# Side-chain substitutions in a minibinder against a DUF4326 protein

The binder covered a largely basic surface on a DUF4326 domain-containing protein from Actinomycetes, formed mostly by loops in which arginines and lysines surrounded exposed tyrosine, proline and tryptophan rings. All structures and binding effects described here came from computation, not experiment.

Target sequence: MAAPTRYQRSRRKGHHVPAGVTYVGRPTKWANPFGKQELRPRFGDGWREEAGRRFHRMIAERRAGDPSERGSAYPSDEEIRAELVGLDLSCWCPIPKKGEPDWCHAAALISIANDIDDPTLR

Starting design, a 69-residue minibinder with three helices: HLNNVTHADIDAMLDAYKKNKGPSNLPESYARLAYELYLDVPDEESEDGKIIKDIYEYFKAQGAIDGLQ

Each step altered the parent, meaning the best design up to that point, and was compared with it. Substitutions were made in pairs, so neither member's effect was isolated.

Step 1. With N3T and D40Y, computed binding went down sharply, and no reliable pose emerged. Binder Asp40, in helix 2, had hydrogen-bonded to the backbone of target Arg26 and packed against target Trp92, whereas binder Asn3 only grazed the surface. A bulky, uncharged ring may have fitted poorly in the aspartate's place.

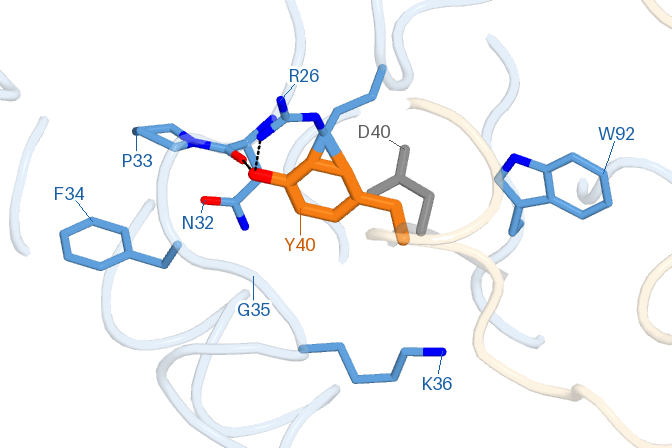
D40Y near target Arg26, Lys36 and Trp92, with the old side chain gray, the new one orange and target residues blue. Throughout, dashed lines are the polar contacts of just the one model drawn; the text counts only contacts that most of the models share.

Step 2. N3E with E44R was predicted to improve binding, and this design became the parent. In the binder's N-terminal loop, Glu3 brushed target Pro27, Thr28 and Lys29, as asparagine had. Binder Arg44, in the loop after helix 2, gave up the glutamate's salt bridges to target Lys36 and Arg40 and found no stable partner. These contacts did not explain the gain.

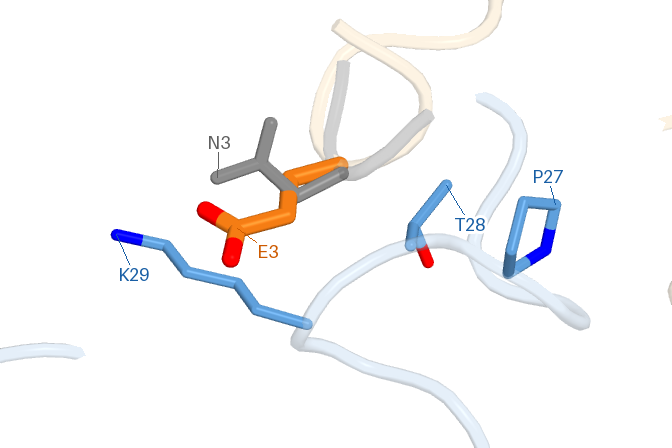
N3E beside target Pro27, Thr28 and Lys29.

Step 3. D43N and I52Q were predicted to be strongly deleterious, and the complex could not be modelled with confidence. In the parent, binder Asp43 had taken over the salt bridges to target Lys36 and Arg40, despite lying near target Asp45. Binder Ile52, in helix 3, rested on target Trp92. The amides removed both a complementary charge and a nonpolar surface, and either could have mattered.

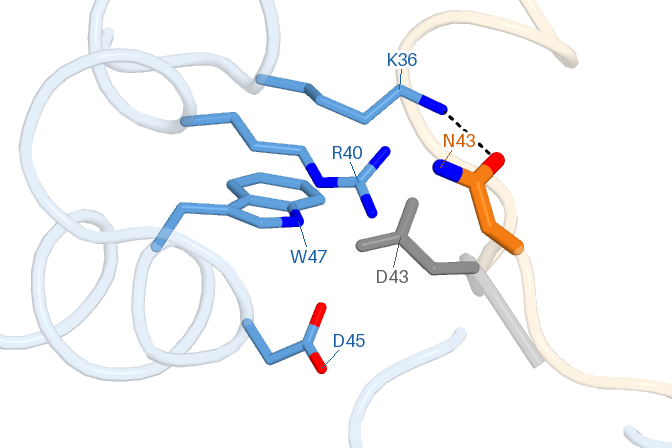
D43N with target Lys36, Arg40, Asp45 and Trp47.

Step 4. The design carrying R44W and I52Y was predicted to bind more weakly. Binder Trp44 only skimmed target Lys36, and binder Tyr52 still packed on target Trp92. Elsewhere, binder Val5 left target Tyr23 and binder Asp48 lost its salt bridge to target Arg9, suggesting that the larger rings had shifted the fit.

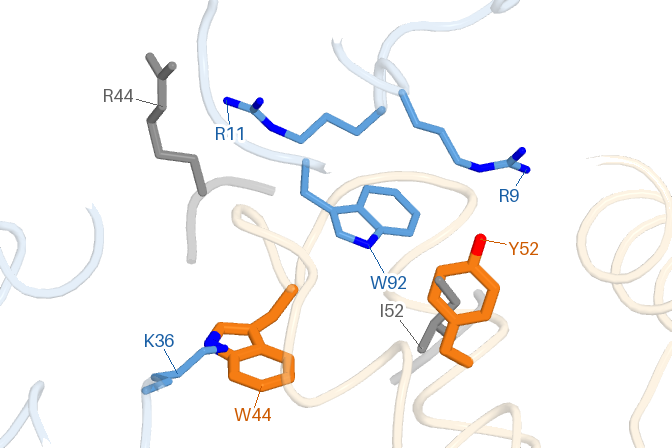
I52Y and R44W with target Arg9, Arg11, Lys36 and Trp92.

Step 5. Predicted affinity increased with H7N and V41I, which were both carried forward. In helix 1, binder Asn7 kept the histidine's hydrogen bonds to target Arg9 and Ser90, and traded ring packing for a hydrogen bond to the backbone of target Val21. A compact amide may have suited this polar site better. Binder Ile41, just after helix 2, retained the valine's backbone hydrogen bonds and its packing on target Trp92.

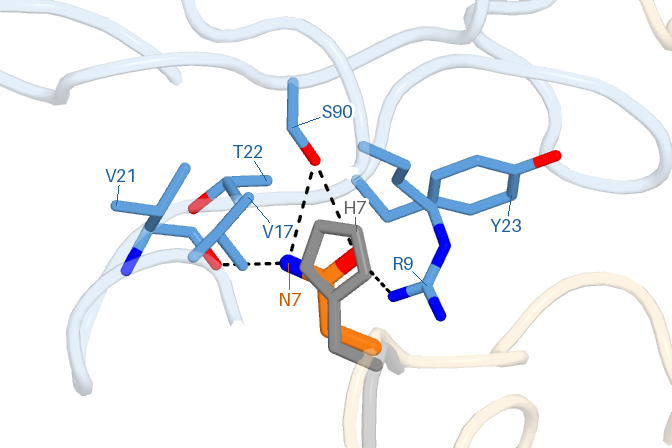
H7N among target Arg9, Val17, Val21, Tyr23 and Ser90.

Step 6. I10M and L37Y lowered computed binding greatly, leaving the binder's placement uncertain. Binder Ile10, in helix 1, had packed against target Arg9, Tyr23 and Trp92, while binder Leu37, in helix 2, lay at the edge of the same rings. This region may have favored compact aliphatic side chains over longer or bulkier ones.

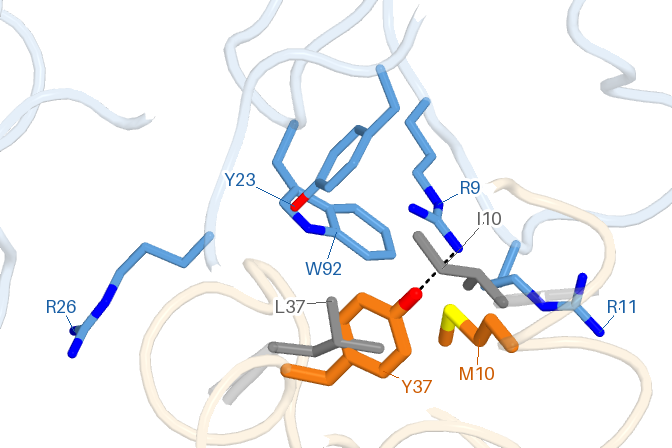
I10M and L37Y near target Arg9, Tyr23, Arg26 and Trp92.

Step 7. N7H with D40A was predicted to impair binding severely, and no dependable pose was found. Histidine at binder position 7 had been compatible with a bound pose in earlier designs, so D40A was the likelier cause. Alanine lacked the carboxylate that had engaged the backbone of target Arg26 and, in this parent, formed a salt bridge with target Arg48.

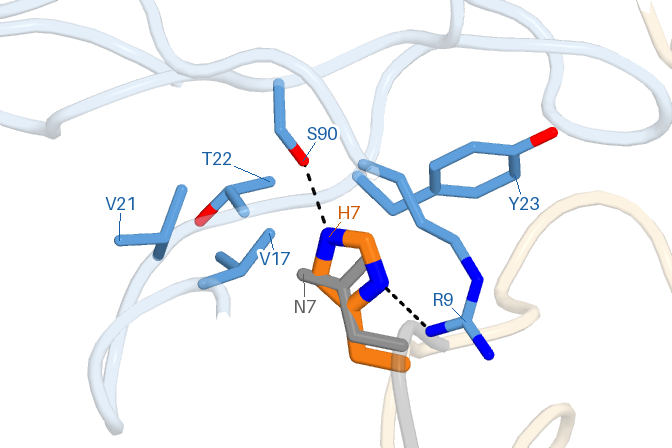
N7H with target Arg9, Val21, Tyr23 and Ser90.

Step 8. For L33P and E47D, predicted affinity decreased steeply, with no well-defined complex. Binder Leu33 had made only glancing contact with target Pro27, and binder Glu47, in helix 3, had leaned on target Lys13. Because proline lacks a backbone NH, it may have disrupted helix 2, which carried several interface residues.

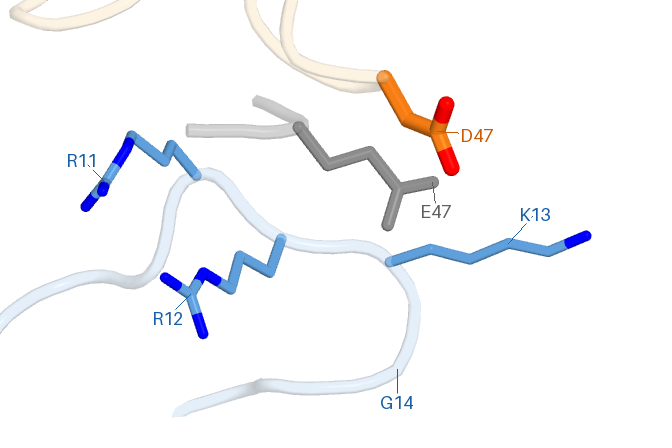
E47D beside target Arg11, Arg12, Lys13 and Gly14.

Step 9. Computed binding went down with L39Q and S46V. In helix 2, binder Gln39 still packed on target Arg26 but lost the leucine's contact with target Gln37. Binder Val46, a loop residue, lay against target Arg11 as serine had. Reduced packing may have contributed, along with loss of the salt bridge from binder Asp40 to target Arg48.

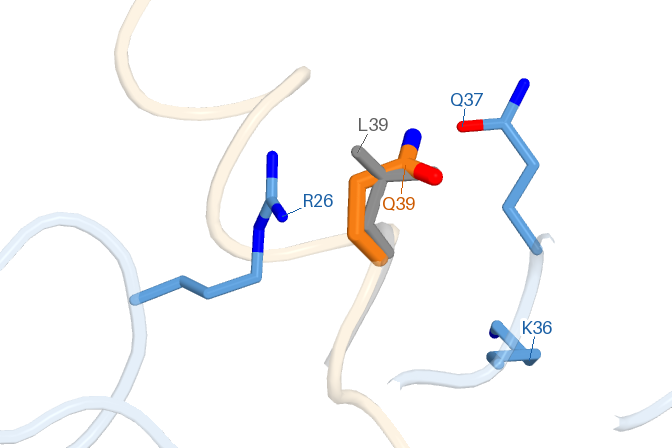
L39Q with target Arg26, Lys36 and Gln37.

Step 10. E36K and I52T were predicted to be deleterious. In helix 2, binder Lys36 stayed on target Pro27, but the reversed charge abolished the salt bridge to target Arg26, and binder Asp40 switched to that arginine from target Arg48. The smaller binder Thr52 no longer held target Trp92, and binder Pro42 also left that ring. Both charge pairing and packing appeared to suffer.

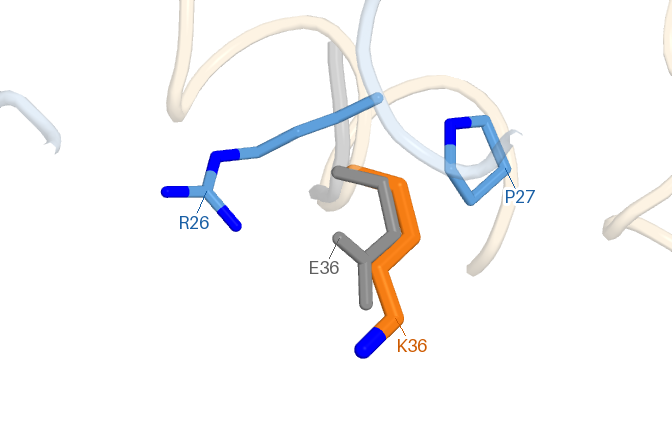
E36K beside target Arg26 and Pro27.

Step 11. E3L with V5F was predicted to bind far more weakly, and the binder could not be placed reliably. Binder Glu3 had been peripheral, whereas binder Val5, in the same loop, had fitted against target Tyr23 and Pro27. Phenylalanine may have been too large for that space.

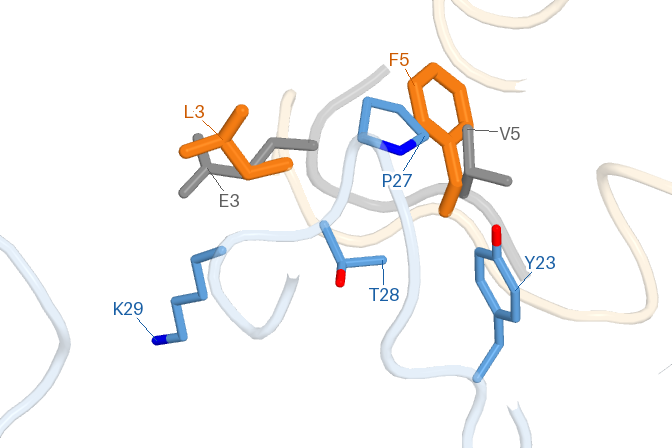
V5F and E3L near target Tyr23, Pro27, Thr28 and Lys29.

Step 12. L14K and E36D produced a large fall in predicted affinity. Binder Lys14, in helix 1, put a positive charge close to target Arg9, which probably repelled it. Binder Asp36 kept the glutamate's charge but lost the salt bridge to target Arg26, presumably for lack of reach. Binder Ile41 also came off target Trp92.

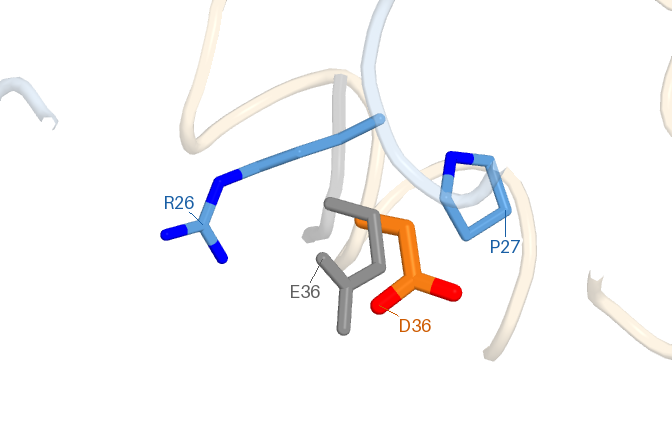
E36D with target Arg26 and Pro27.

Step 13. N7F with R44E was predicted to impair binding greatly. Binder Phe7 packed into the site but could not reproduce the asparagine's hydrogen bonds to target Arg9, Val21 and Ser90. Binder Glu44 regained its salt bridges to target Lys36 and Arg40, while binder Asp43 lost its own to target Arg40. Covering polar groups with a nonpolar ring was a plausible cost.

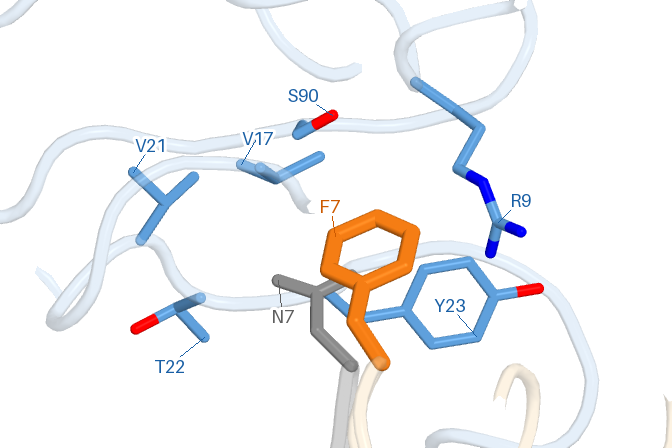
N7F among target Arg9, Val17, Val21, Tyr23 and Ser90.

Step 14. E36M and I41L lowered computed binding. Binder Leu41 made the same contacts as isoleucine. Binder Met36 packed on target Pro27 but offered no charge to target Arg26, and binder Asp40 again turned from target Arg48 to Arg26. The lost salt bridges were the more evident explanation.

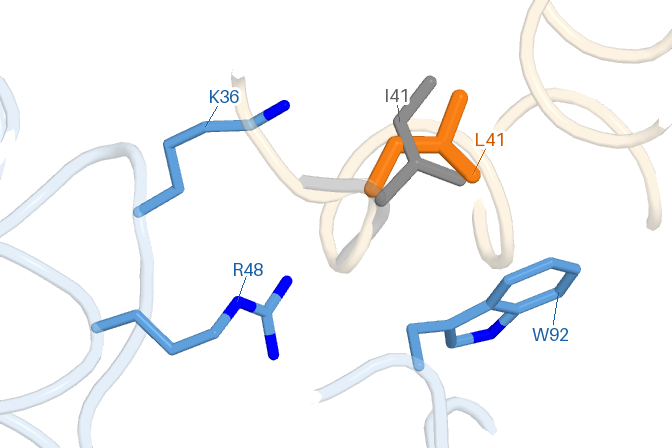
I41L with target Lys36, Arg48 and Trp92.

Step 15. With K18E and R44E, computed binding went up, and the design became the new parent. In helix 1, binder Lys18 had lacked a consistent partner, whereas Glu18 formed a salt bridge with target Arg11. Binder Glu44 paired with target Lys36 and Arg40, and binder Leu14 and Leu37 settled onto target Arg11 and Trp92, respectively. Although binder Asp43 and Asp48 lost salt bridges, replacing positive charges with negative ones probably suited the basic surface. The same R44E in step 13 had accompanied a large predicted loss, which pointed to N7F as the cause there.

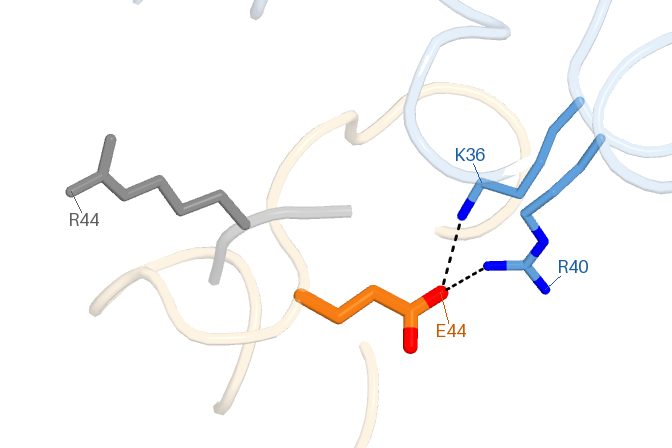
R44E with target Lys36 and Arg40, with the old binder laid onto the new pose.

Step 16. T6I and E18D were predicted to impair binding. The shorter binder Asp18 still paired with target Arg11. Binder Ile6, just before helix 1, packed on target Tyr23, Pro27 and Thr28, and binder Glu3 gained contacts nearby, but binder Leu2 and Val5 lost theirs. The N-terminal loop seemed to have rearranged, exchanging its original packing for a less favorable set of contacts.

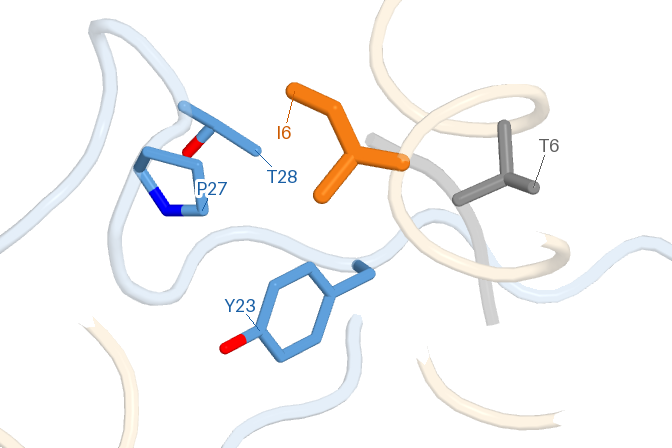
T6I against target Tyr23, Pro27 and Thr28.

Step 17. Predicted affinity decreased with L2Y and D11N. Binder Tyr2 packed on target Pro27, as leucine had. In helix 1, binder Asn11 offered only a hydrogen bond to target Arg9, where aspartate had formed salt bridges to both Arg9 and Arg11. Binder Asp48 picked up target Arg11 but left target Trp92, which apparently did not compensate.

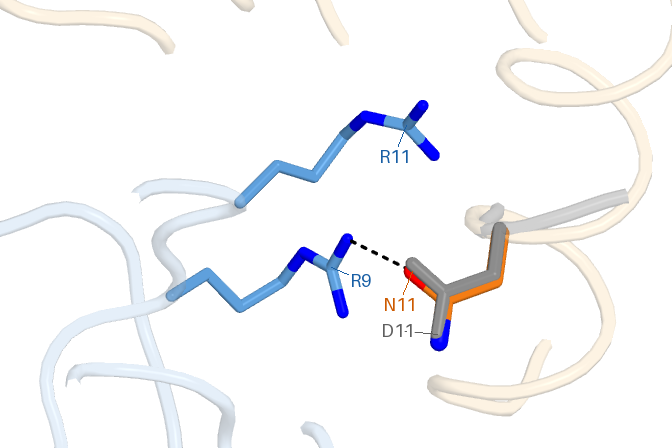
D11N with target Arg9 and Arg11.

Step 18. L2G and I10E sent computed binding down sharply. Binder Gly2 lost the packing on target Pro27. Binder Glu10 gained a salt bridge to target Arg9 but gave up the packing on target Tyr23 and Trp92, and binder Asn7 lost its hydrogen bonds to target Val21 and Ser90. Even beside an arginine, an acid seemed a poor replacement for a well-packed nonpolar residue.

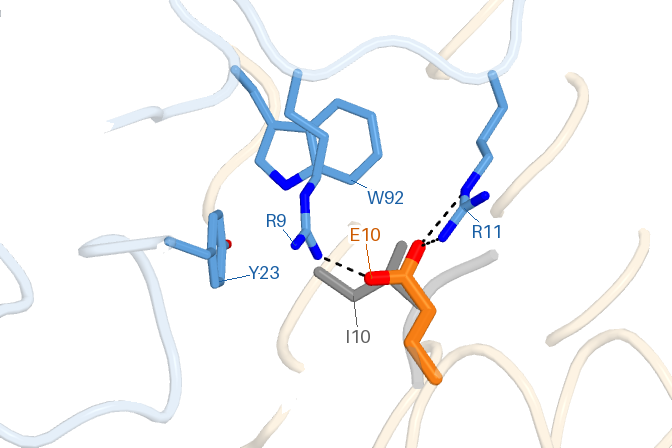
I10E among target Arg9, Arg11, Tyr23 and Trp92.

Step 19. The design with L2Q and E36P was predicted to bind more weakly. Binder Gln2 kept only marginal contact with target Pro27. Binder Pro36 packed on target Arg26 and Pro27 but, like every other replacement for Glu36, lacked the salt bridge. Proline may also have strained helix 2.

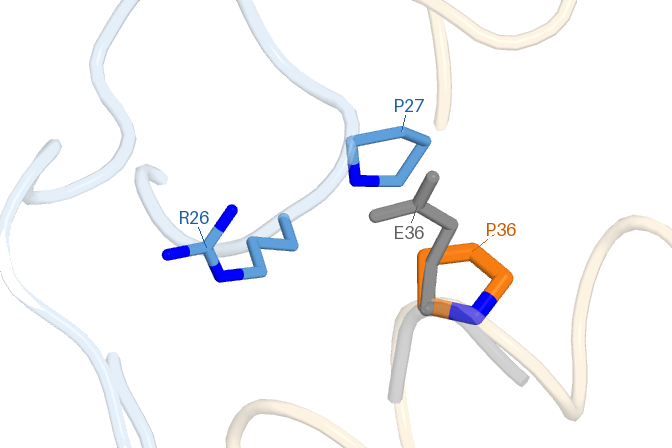
E36P beside target Arg26 and Pro27.

The best design overall came from step 15. It differed from the start by N3E, H7N, K18E and V41I, was predicted to bind much more tightly, and had a confidently modelled interface.

Final design: HLENVTNADIDAMLDAYEKNKGPSNLPESYARLAYELYLDIPDEESEDGKIIKDIYEYFKAQGAIDGLQ

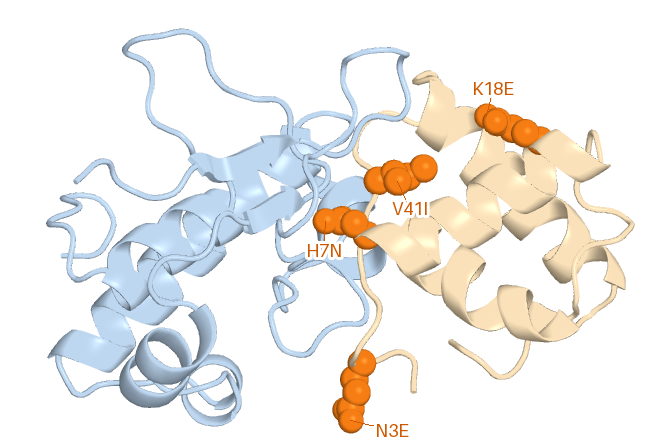
The final complex, with the target pale blue, the binder pale orange and side chains that differ from the start as orange spheres.

Allowing for the paired substitutions, the predictions favored aliphatic packing on the target's exposed rings, surrounded by acidic side chains. Binder Ile10, Leu37, Ile41, Pro42 and Ile52 covered target Trp92, while binder Leu2 and Val5 lay on target Pro27, with Val5 and Ile10 also against target Tyr23. Binder Leu14 and Leu39 packed along target Arg11 and Arg26, respectively.

Among the charges, the predictions favored binder Asp11 facing target Arg9 and Arg11, with binder Asp15 and Glu18 also on Arg11. They favored the full length of binder Glu36 for target Arg26, and binder Asp40 between the Arg26 backbone and target Arg48. Binder Glu44 paired with target Lys36 and Arg40 but appeared less essential. Binder position 7 suited a compact amide able to hydrogen-bond to target Arg9, Val21 and Ser90.

The predictions disfavored lysine beside the target's arginines, loss of the acids at binder positions 11, 36 and 40, and polar residues at the packing positions. They also weighed against proline in helix 2 and bulky aromatic rings in place of small, closely fitted side chains.